Side-chain swaps in a minibinder for a DUF336 protein

Our target is a DUF336-domain-containing protein from Dikarya.

Target sequence: MATRSVPNLSSEAAAVAANAAQEKAKSMGIDFNIAIVDASLYLLHFVRMPNAKLTSIDISINKAFTAAGHRVPTATYSTGTKNFLPGGPGYGIHNSNGGRFTLIGGGVPVQIDGQVVGAIGVSTGTPAQDVEVAQAGVDAINAWIKRREGSKL

Starting minibinder: HSDLSPEELRRLAERANALAIWLIRHMGERGVRNFLDQLGFDLEEVREIIRVMREWIREARNSGDDSEENREMIRVMERVLEILEEYYEELRNQ

Modelled complex:
């Protein structure tokens, strides 16, 4: 085959994730930038909650870009392995992709049926807080899928 | 020539194992393997990751917690450990 199909996260699923991420953010009392991309790395959905840090708009989008593109949570790059510290062979990966490759936790892939179909990127809080909000979005997509599968009887 | 202190190495192992647990639950065994390949941990780092995972499994088994949640966590950690041990052997044989 000269071509192949790639599953991409839908705009409807992205909206489900964005709503759940916002609800989690409200419970924490913090406003975030919330970005959702598909597997082709195109932005599907973006929400700036009113008090989110403006300089984190691009950061949230870049976290989603990185997590979808490399198919791992961006927290991966904060493990402390020497390969990604100065002097290591992976140091400088943050300069790739025009500087969009982001090493800060808060980007989380969305996987459906064994494939990464997109990702959620969240920014304004600490990396751990950003991940909590992103994870709420991922969990909501998975719950939404299971409800629809259960109703197909 | 890993120059990580014992404390740094332990923290690396704790973070790597926490991520691996998340990965196997949400992205399966392929997710864990992709993570290991991308980070390129050396033998010393993988050895510590394995040691810490074995500690976490022992602690969970000895906790007195008989809940299904704890039993499932142990099963998840054991699956991660198997992948880590395979990865370690691959590195040793290079």
């Amino acid at each position: 085959m000269a071509t192949r199909s790639v599953p991409n996260l839908s705009s409807e699923a992205a909206a489900v994730a964005a709503n759940a991420a916002q609800e989690k953010a409200k419970s924490m009392g913090i406003d975030f930038n919330i970005a959702i991309v598909d597997a082709s790395l195109y932005l599907l959905h973006f929400v700036r909650m009113p008090n989110a840090k403006l300089t984190s708009i691009d950061i949230s989008i870049n976290k989603a870009f990185t997590a979808a593109g490399h198919r791992v949570p961006t927290a991966t790059y904060s493990t402390g392995t020497k390969n990604f510290l100065p002097g290591g062979p992976g140091y400088g990966i943050h300069n790739s992709n025009g500087g969009r490759f982001t090493l800060i936790g808060g980007g989380v892939p969305v996987q459906i049926d064994g494939q990464v179909v997109g990702a959620i990127g969240v920014s304004t809080g600490t990396p751990a807080q950003d991940v909590e909000v992103a994870q709420a979005g991922v969990d909501a997509i998975n719950a939404w899928i299971k409800r629809r599968e259960g109703s197909k009887l | 020539h890993s120059d990580l202190s014992p404390e740094e190495l332990r923290r690396l192992a704790e973070r790597a194992n926490a991520l691996a647990i998340w990965l196997i639950r949400h992205m399966g065994e392929r997710g864990v393997r992709n993570f290991l390949d991308q980070l390129g941990f050396d033998l010393e780092e993988v050895r510590e990751i394995i040691r810490v995972m074995r500690e976490w499994i022992r602690e969970a088994r000895n906790s007195g917690d008989d809940s299904e949640e704890n039993r499932e966590m142990i099963r998840v950690m054991e699956r991660v450990l198997e992948i880590l041990e395979e990865y370690y052997e691959e590195l040793r044989n290079q």

None of these binders has been made or assayed; every structure and every effect on binding is a prediction.

We begin by swapping the binder's Phe41 to Tyr. The phenylalanine sits in a loop, resting against the target's Thr81. In silico, this should lower affinity. The candidate has no reliable placement on the target, so the added hydroxyl may be awkward in these surroundings, though no contact tells us why.

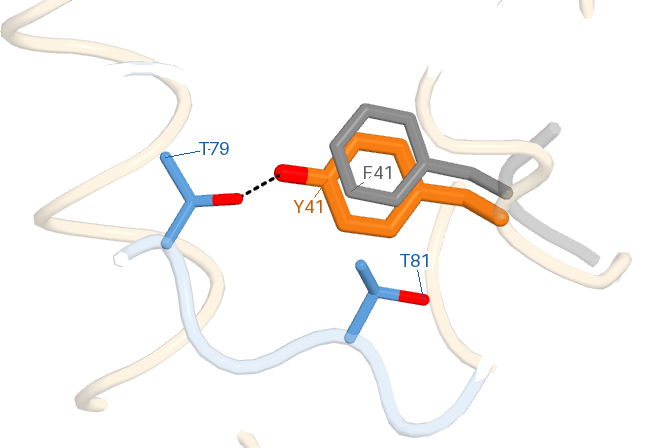
Phe41 to Tyr beside target Thr79 and Thr81, with the old side chain gray, the new one orange and target residues blue. Throughout, dashed lines are the polar contacts of just the one model drawn; the text goes by what most predictions agree on, which may be fewer bonds.

Next come Met27 to Leu in helix 1 and Gln38 to Met in helix 2. Met27 touches target Pro109 and Gln111, while Gln38 hydrogen-bonds to target Tyr77 and the His70 backbone. After these swaps, the predicted affinity falls far below that of the parent sequence, here still the starting design. No dependable pose emerges, and either swap could be responsible.

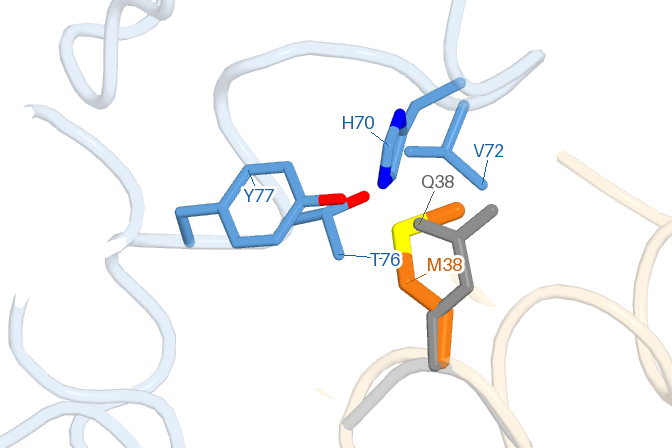
Gln38 to Met near target His70, Val72, Thr76 and Tyr77.

Now take Phe41 to Gln with Glu45 to Tyr. Both old residues touch target Thr81, and Glu45, in helix 3, hydrogen-bonds to it and to the target's Lys82 backbone. My guess, from the modelling, is that the pair weakens binding. The pose is uncertain, but giving up a ring and a carboxylate at the same target loop could be costly.

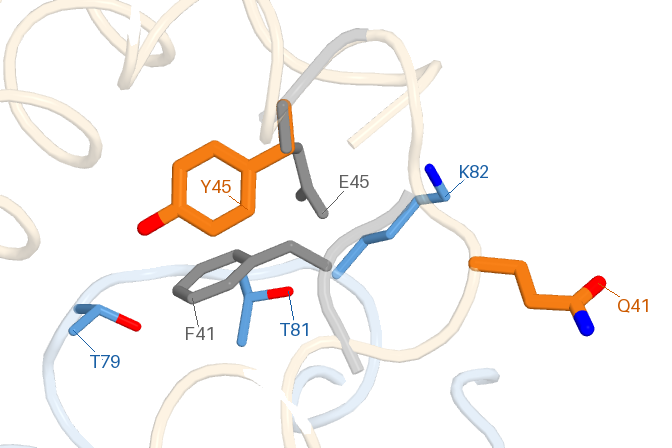
Glu45 to Tyr and Phe41 to Gln near target Thr79, Thr81 and Lys82.

This candidate combines His1 to Met with Leu23 to Ser. His1 has no lasting contact, and Leu23, in helix 1, leans on target Pro73. The prediction: likely a much poorer binder than the parent sequence. It finds no convincing pose. Serine may be too polar beside that proline, although its effect isn't isolated.

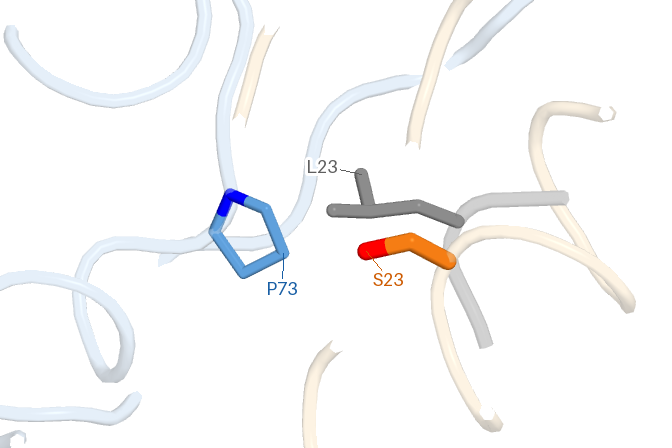
Leu23 to Ser beside target Pro73.

Consider Trp22 to Leu with Gln38 to Ser. From helix 1, the tryptophan covers target Pro73 and Val108 and hydrogen-bonds to target Gln135; Gln38 reaches the target's His70, Val72 and Tyr77. In silico, these swaps should lower affinity sharply. There is no trustworthy pose. Leucine lacks both the broad ring and its hydrogen-bond donor, but the serine may contribute too.

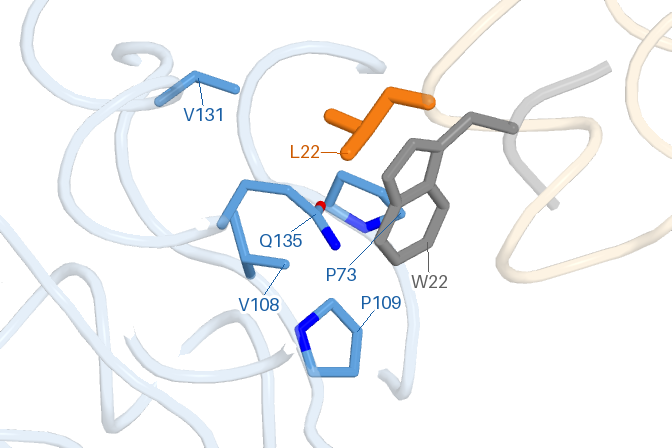
Trp22 to Leu among target Pro73, Val108, Pro109, Val131 and Gln135.

Here we pair Gly40 to Pro with Phe41 to Tyr. In this binder loop, Gly40 grazes target Asn83 and Phe41 meets target Thr81. After the swaps, the model shows a loss in affinity relative to the parent sequence. Placement is again unreliable. Proline restricts the backbone, yet the tyrosine already did poorly alone.

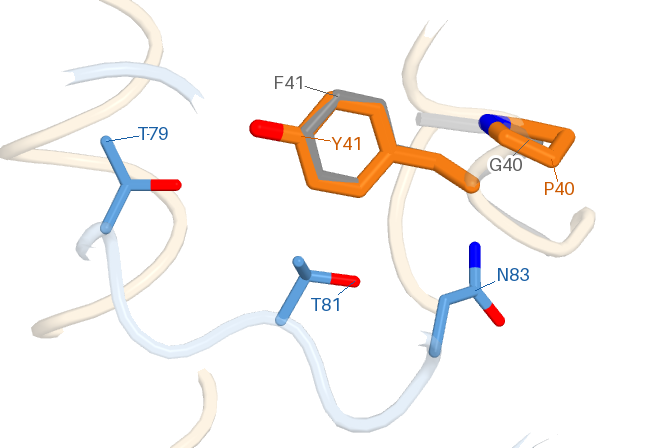
Gly40 to Pro and Phe41 to Tyr near target Thr79, Thr81 and Asn83.

We turn to Leu23 to Ala with Phe35 to His. Leu23 touches target Pro73, and Phe35, in helix 2, lies against target Thr76 and Thr79. My guess, on the computed evidence, is that binding weakens greatly. With no credible pose, I can only suggest that histidine is too small and polar to stand in for phenylalanine.

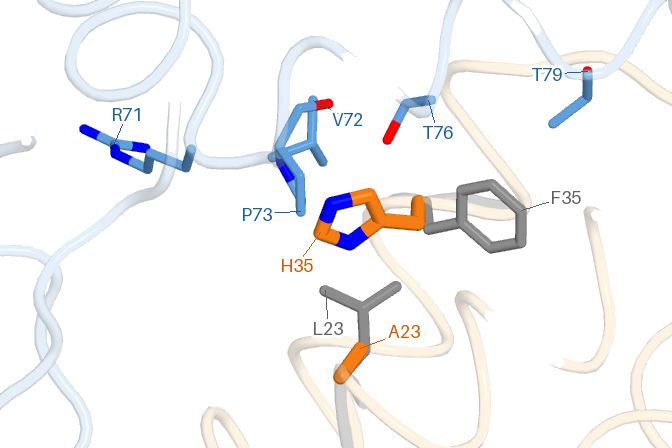
Phe35 to His and Leu23 to Ala near target Arg71, Val72, Pro73, Thr76 and Thr79.

Now Gln38 to Phe, alone, replacing the residue that hydrogen-bonds to target His70 and Tyr77. The model's verdict: likely a far poorer binder than the parent sequence. The candidate cannot be placed with confidence. A rigid ring may be too bulky for this spot.

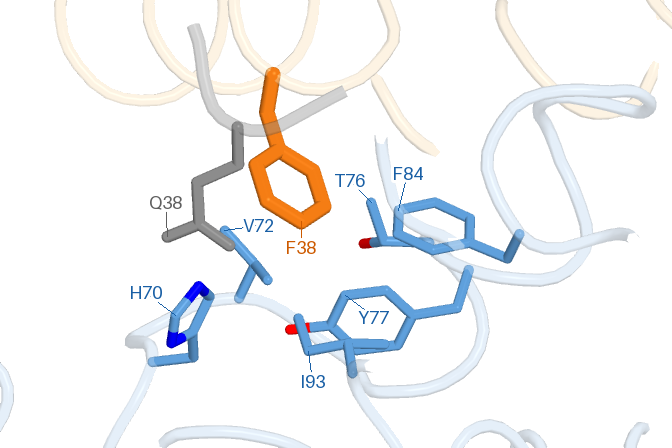
Gln38 to Phe among target His70, Val72, Thr76, Tyr77, Phe84 and Ile93.

Next are Leu12 to Val and Asn34 to Arg. Leu12, in helix 1, touches target Thr81, and Asn34, in helix 2, hydrogen-bonds to the target's His70 backbone. In silico, the pair should raise affinity, and it becomes the parent sequence. Val12 meets target Gly80 as well as Thr81. Arg34 lies along target Arg71 and Val72 and hydrogen-bonds to the Arg71 backbone. Its reach may outweigh the repulsion between the arginines, but we can't divide the credit between the swaps.

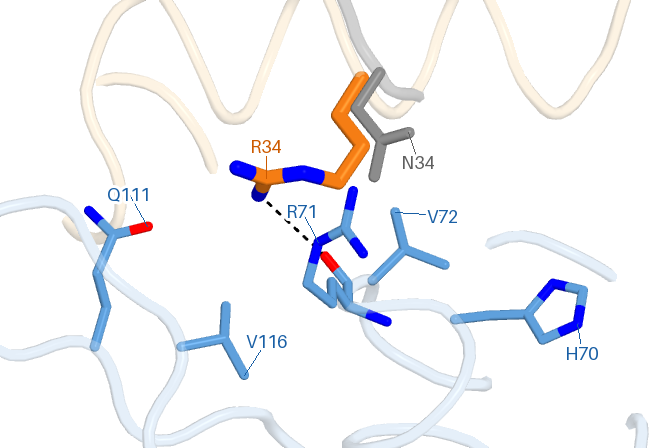
Asn34 to Arg near target His70, Arg71, Val72, Gln111 and Val116.

On that background, we try Gln38 to Ala with Phe41 to Tyr. Gln38 is hydrogen-bonded to target His70 and Tyr77, and Phe41 rests on target Thr81. After these swaps, the binder shows a predicted gain in affinity over the parent sequence, so both stay. Ala38 keeps only the contact with target Val72. Tyr41 still meets Thr81 and adds hydrogen bonds to target Thr79 and the Gly80 backbone. The glutamine's bonds appear dispensable, and tyrosine, unfavorable earlier, seems to depend on the rest of the binder.

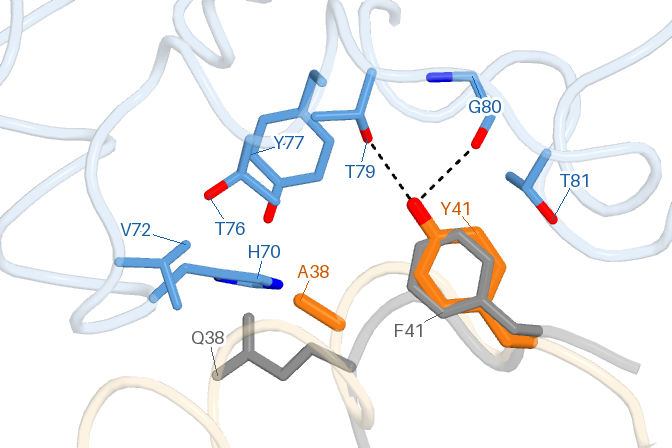
Gln38 to Ala and Phe41 to Tyr near target His70, Val72, Thr76, Tyr77, Thr79, Gly80 and Thr81.

Then comes Leu39 to Ala, in helix 2. The leucine contacts target Thr76, Thr81 and Phe84, and its backbone hydrogen-bonds to target Asn83. My guess, following the prediction, is that this strengthens binding greatly, and we carry it forward. Ala39 retains just the backbone bond, while the binder's Val12 regains target Thr81. Lost contacts don't explain such a gain; perhaps leucine was crowding the target's loop.

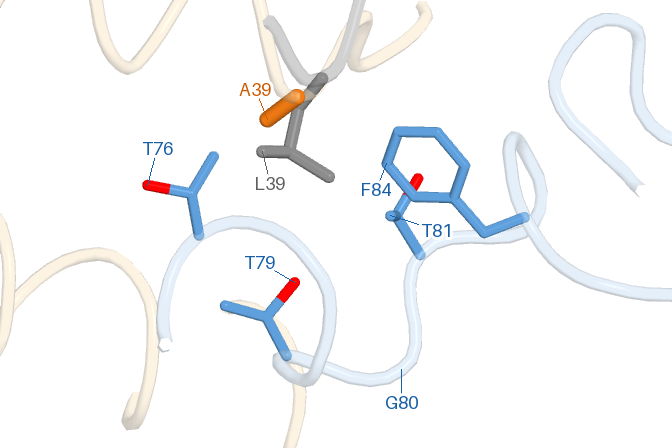
Leu39 to Ala near target Thr76, Thr79, Gly80, Thr81 and Phe84.

Now Asn17 to Ser in helix 1 and Glu85 to Arg in helix 4, neither in steady contact with the target. The prediction: likely on par with the parent sequence, which we keep. The new residues don't engage the target either, which probably explains why even a charge reversal matters so little.

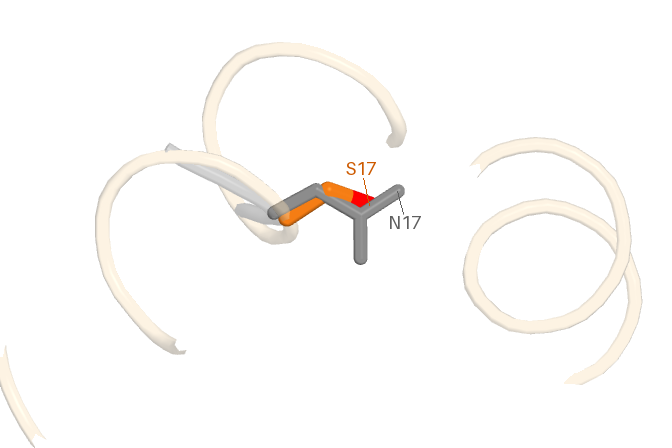
Asn17 to Ser, with no target residue near enough to draw.

This candidate carries Leu4 to Ile, Ala39 to Gly and Gly40 to Asp. Leu4, in a loop, touches target Lys82; Ala39 bonds through its backbone to target Asn83, which Gly40 brushes. In silico, the trio should lower affinity steeply. The binder adopts another pose, with none of these positions holding the target. Moving a glycine may disturb the turn out of helix 2.

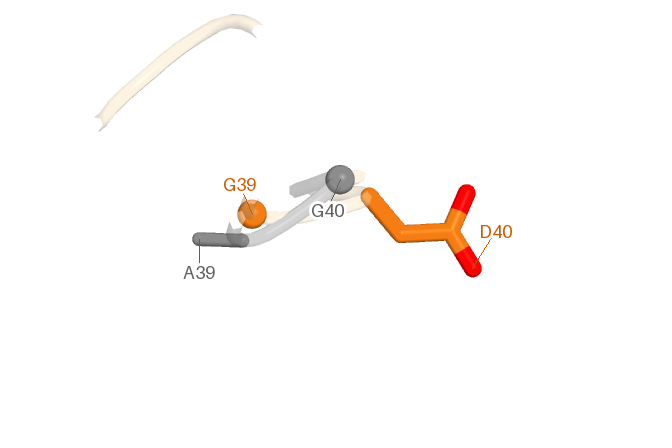
Ala39 to Gly and Gly40 to Asp, with no target residue near enough to draw.

Next we combine Asn17 to Ser, Leu23 to Ala and Phe35 to Tyr. Asn17 is clear of the target, Leu23 touches target Pro73, and Phe35 touches target Thr76. After these swaps, the computed affinity rises above that of the parent sequence, and all three are kept. Tyr35 stays against Thr76, while Ser17 and Ala23 make no steady contact. The binder's Trp22 picks up target Pro109 as Met27 lets it go, and Tyr41 loses its bond to target Thr79. A smaller residue at 23 may let helix 1 resettle, though no swap is isolated here.

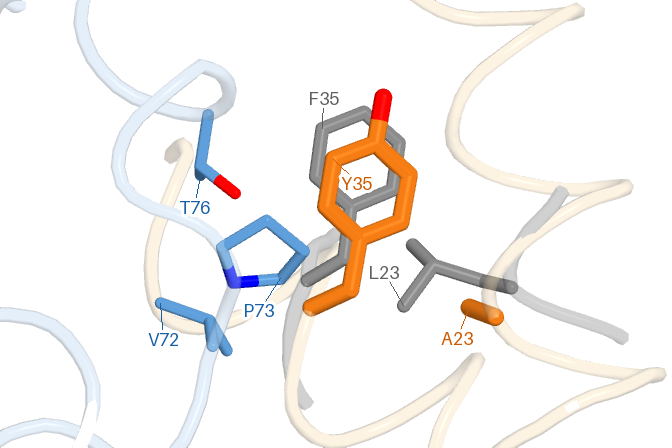
Phe35 to Tyr and Leu23 to Ala near target Val72, Pro73 and Thr76.

Take Ala39 to Gly by itself, at the position whose backbone bonds to target Asn83. My guess, based on the model, is that it weakens binding severely. The pose changes and that bond disappears. Glycine is a poor helix former, so alanine probably offers the useful compromise: little bulk, but a steady backbone.

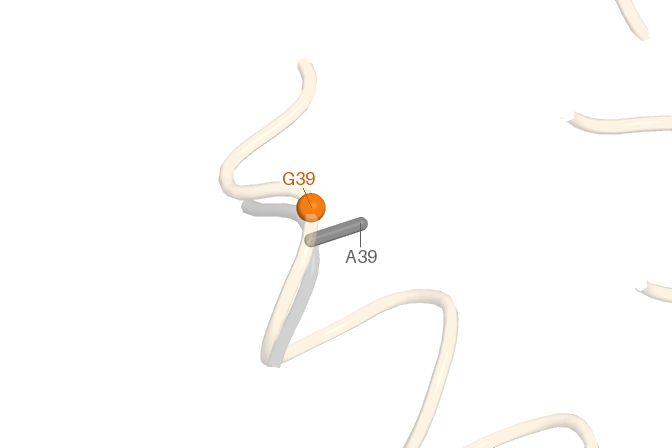
Ala39 to Gly, with no target residue near enough to draw.

Now Trp22 to Met. The tryptophan spans target Pro73, Val108 and Pro109 and hydrogen-bonds to target Gln135. The prediction: likely a far poorer binder than the parent sequence. The binder shifts, leaving Met22 against target Asp58, Ile61, Asn62 and Arg100. As with leucine earlier, hydrophobicity alone seems no substitute for the broad indole ring.

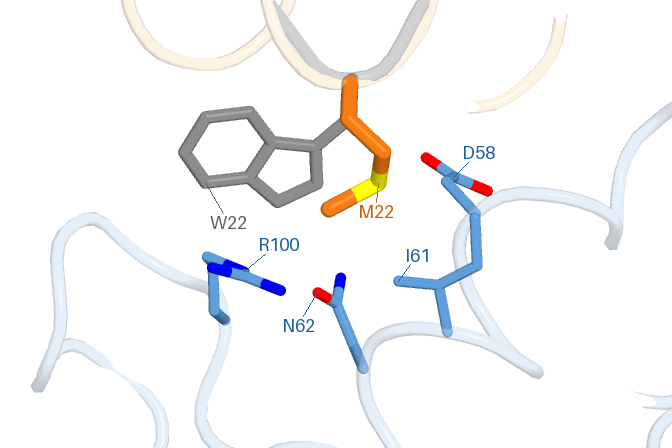
Trp22 to Met with target Asp58, Ile61, Asn62 and Arg100.

Consider Ala16 to Lys with Tyr35 to Asp. Ala16, in helix 1, just reaches target Thr79, and Tyr35 rests on target Thr76. In silico, the pair should lower affinity drastically. The pose is altered, and neither new residue stays on the target. Charged groups are probably hard to accommodate at these close-fitting positions.

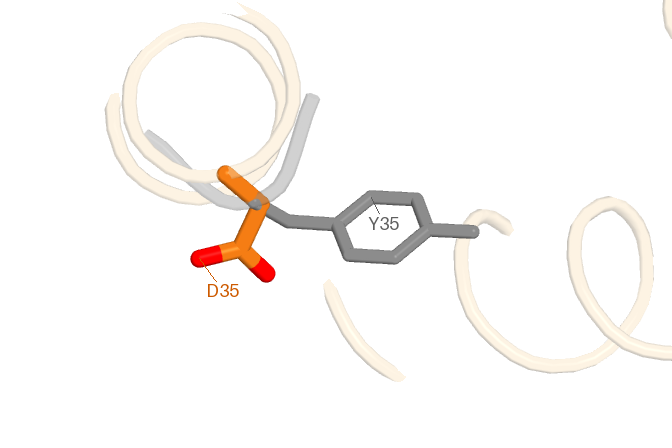
Tyr35 to Asp, with no target residue near enough to draw.

We also have Ala16 to Ser alone, at that same light contact with target Thr79. After this swap, the model shows a large loss in affinity relative to the parent sequence. The binder sits elsewhere, with Ser16 off the target. So faint a contact hardly explains this; alanine may be needed to stabilize the helix or the binder's own core.

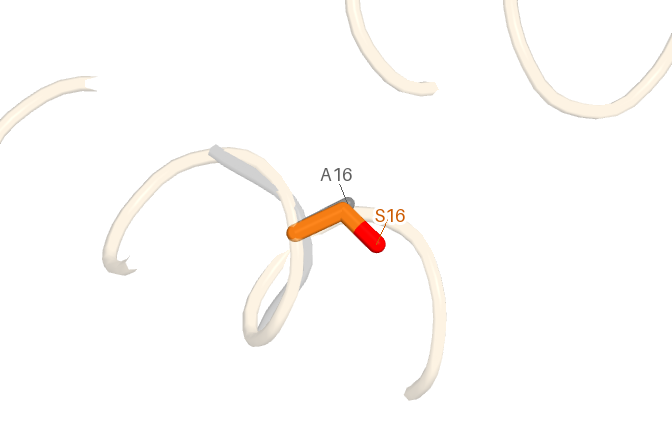
Ala16 to Ser, with no target residue near enough to draw.

The best design overall therefore carries Leu12 to Val, Asn17 to Ser, Leu23 to Ala, Asn34 to Arg, Phe35 to Tyr, Gln38 to Ala, Leu39 to Ala and Phe41 to Tyr. It has a confidently modelled interface and is predicted to bind far better than the starting design.

Final sequence: HSDLSPEELRRVAERASALAIWAIRHMGERGVRRYLDAAGYDLEEVREIIRVMREWIREARNSGDDSEENREMIRVMERVLEILEEYYEELRNQ

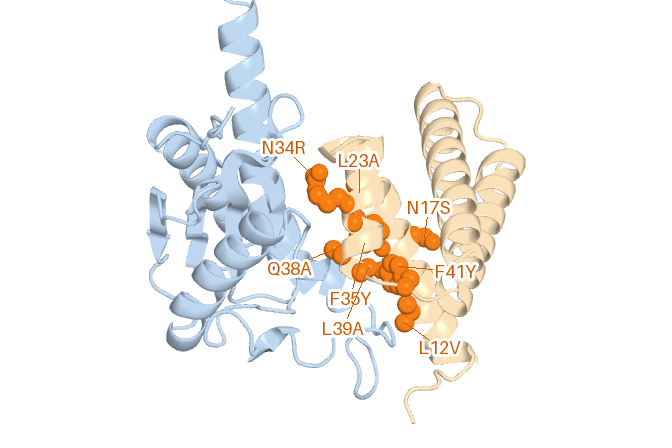
The final complex, with the target pale blue, the binder pale orange and side chains that differ from the start as orange spheres.

So what does this target want? The predictions favor a binder with tryptophan at 22, covering target Pro73, Val108 and Pro109 and bonding to Gln135. They favor a phenylalanine or tyrosine at 35 against target Thr76, and alanine at 16, 38 and 39. Val12, Ala23, Arg34 and Tyr41 belong to the best binder too, though each arrived in combination.

The target's loop from Thr79 to Asn83 is held largely by polar contacts: the binder's Arg15 bonds to the Thr79 backbone, Glu45 to Thr81 and the Ala39 backbone to Asn83, while binder Asp42 and Glu44 form salt bridges with target Lys82.

On the binder, the predictions argue against bulk at 38 and 39, glycine at 39, a smaller aliphatic residue at 22, polar residues at 16 and, less certainly, histidine or aspartate at 35.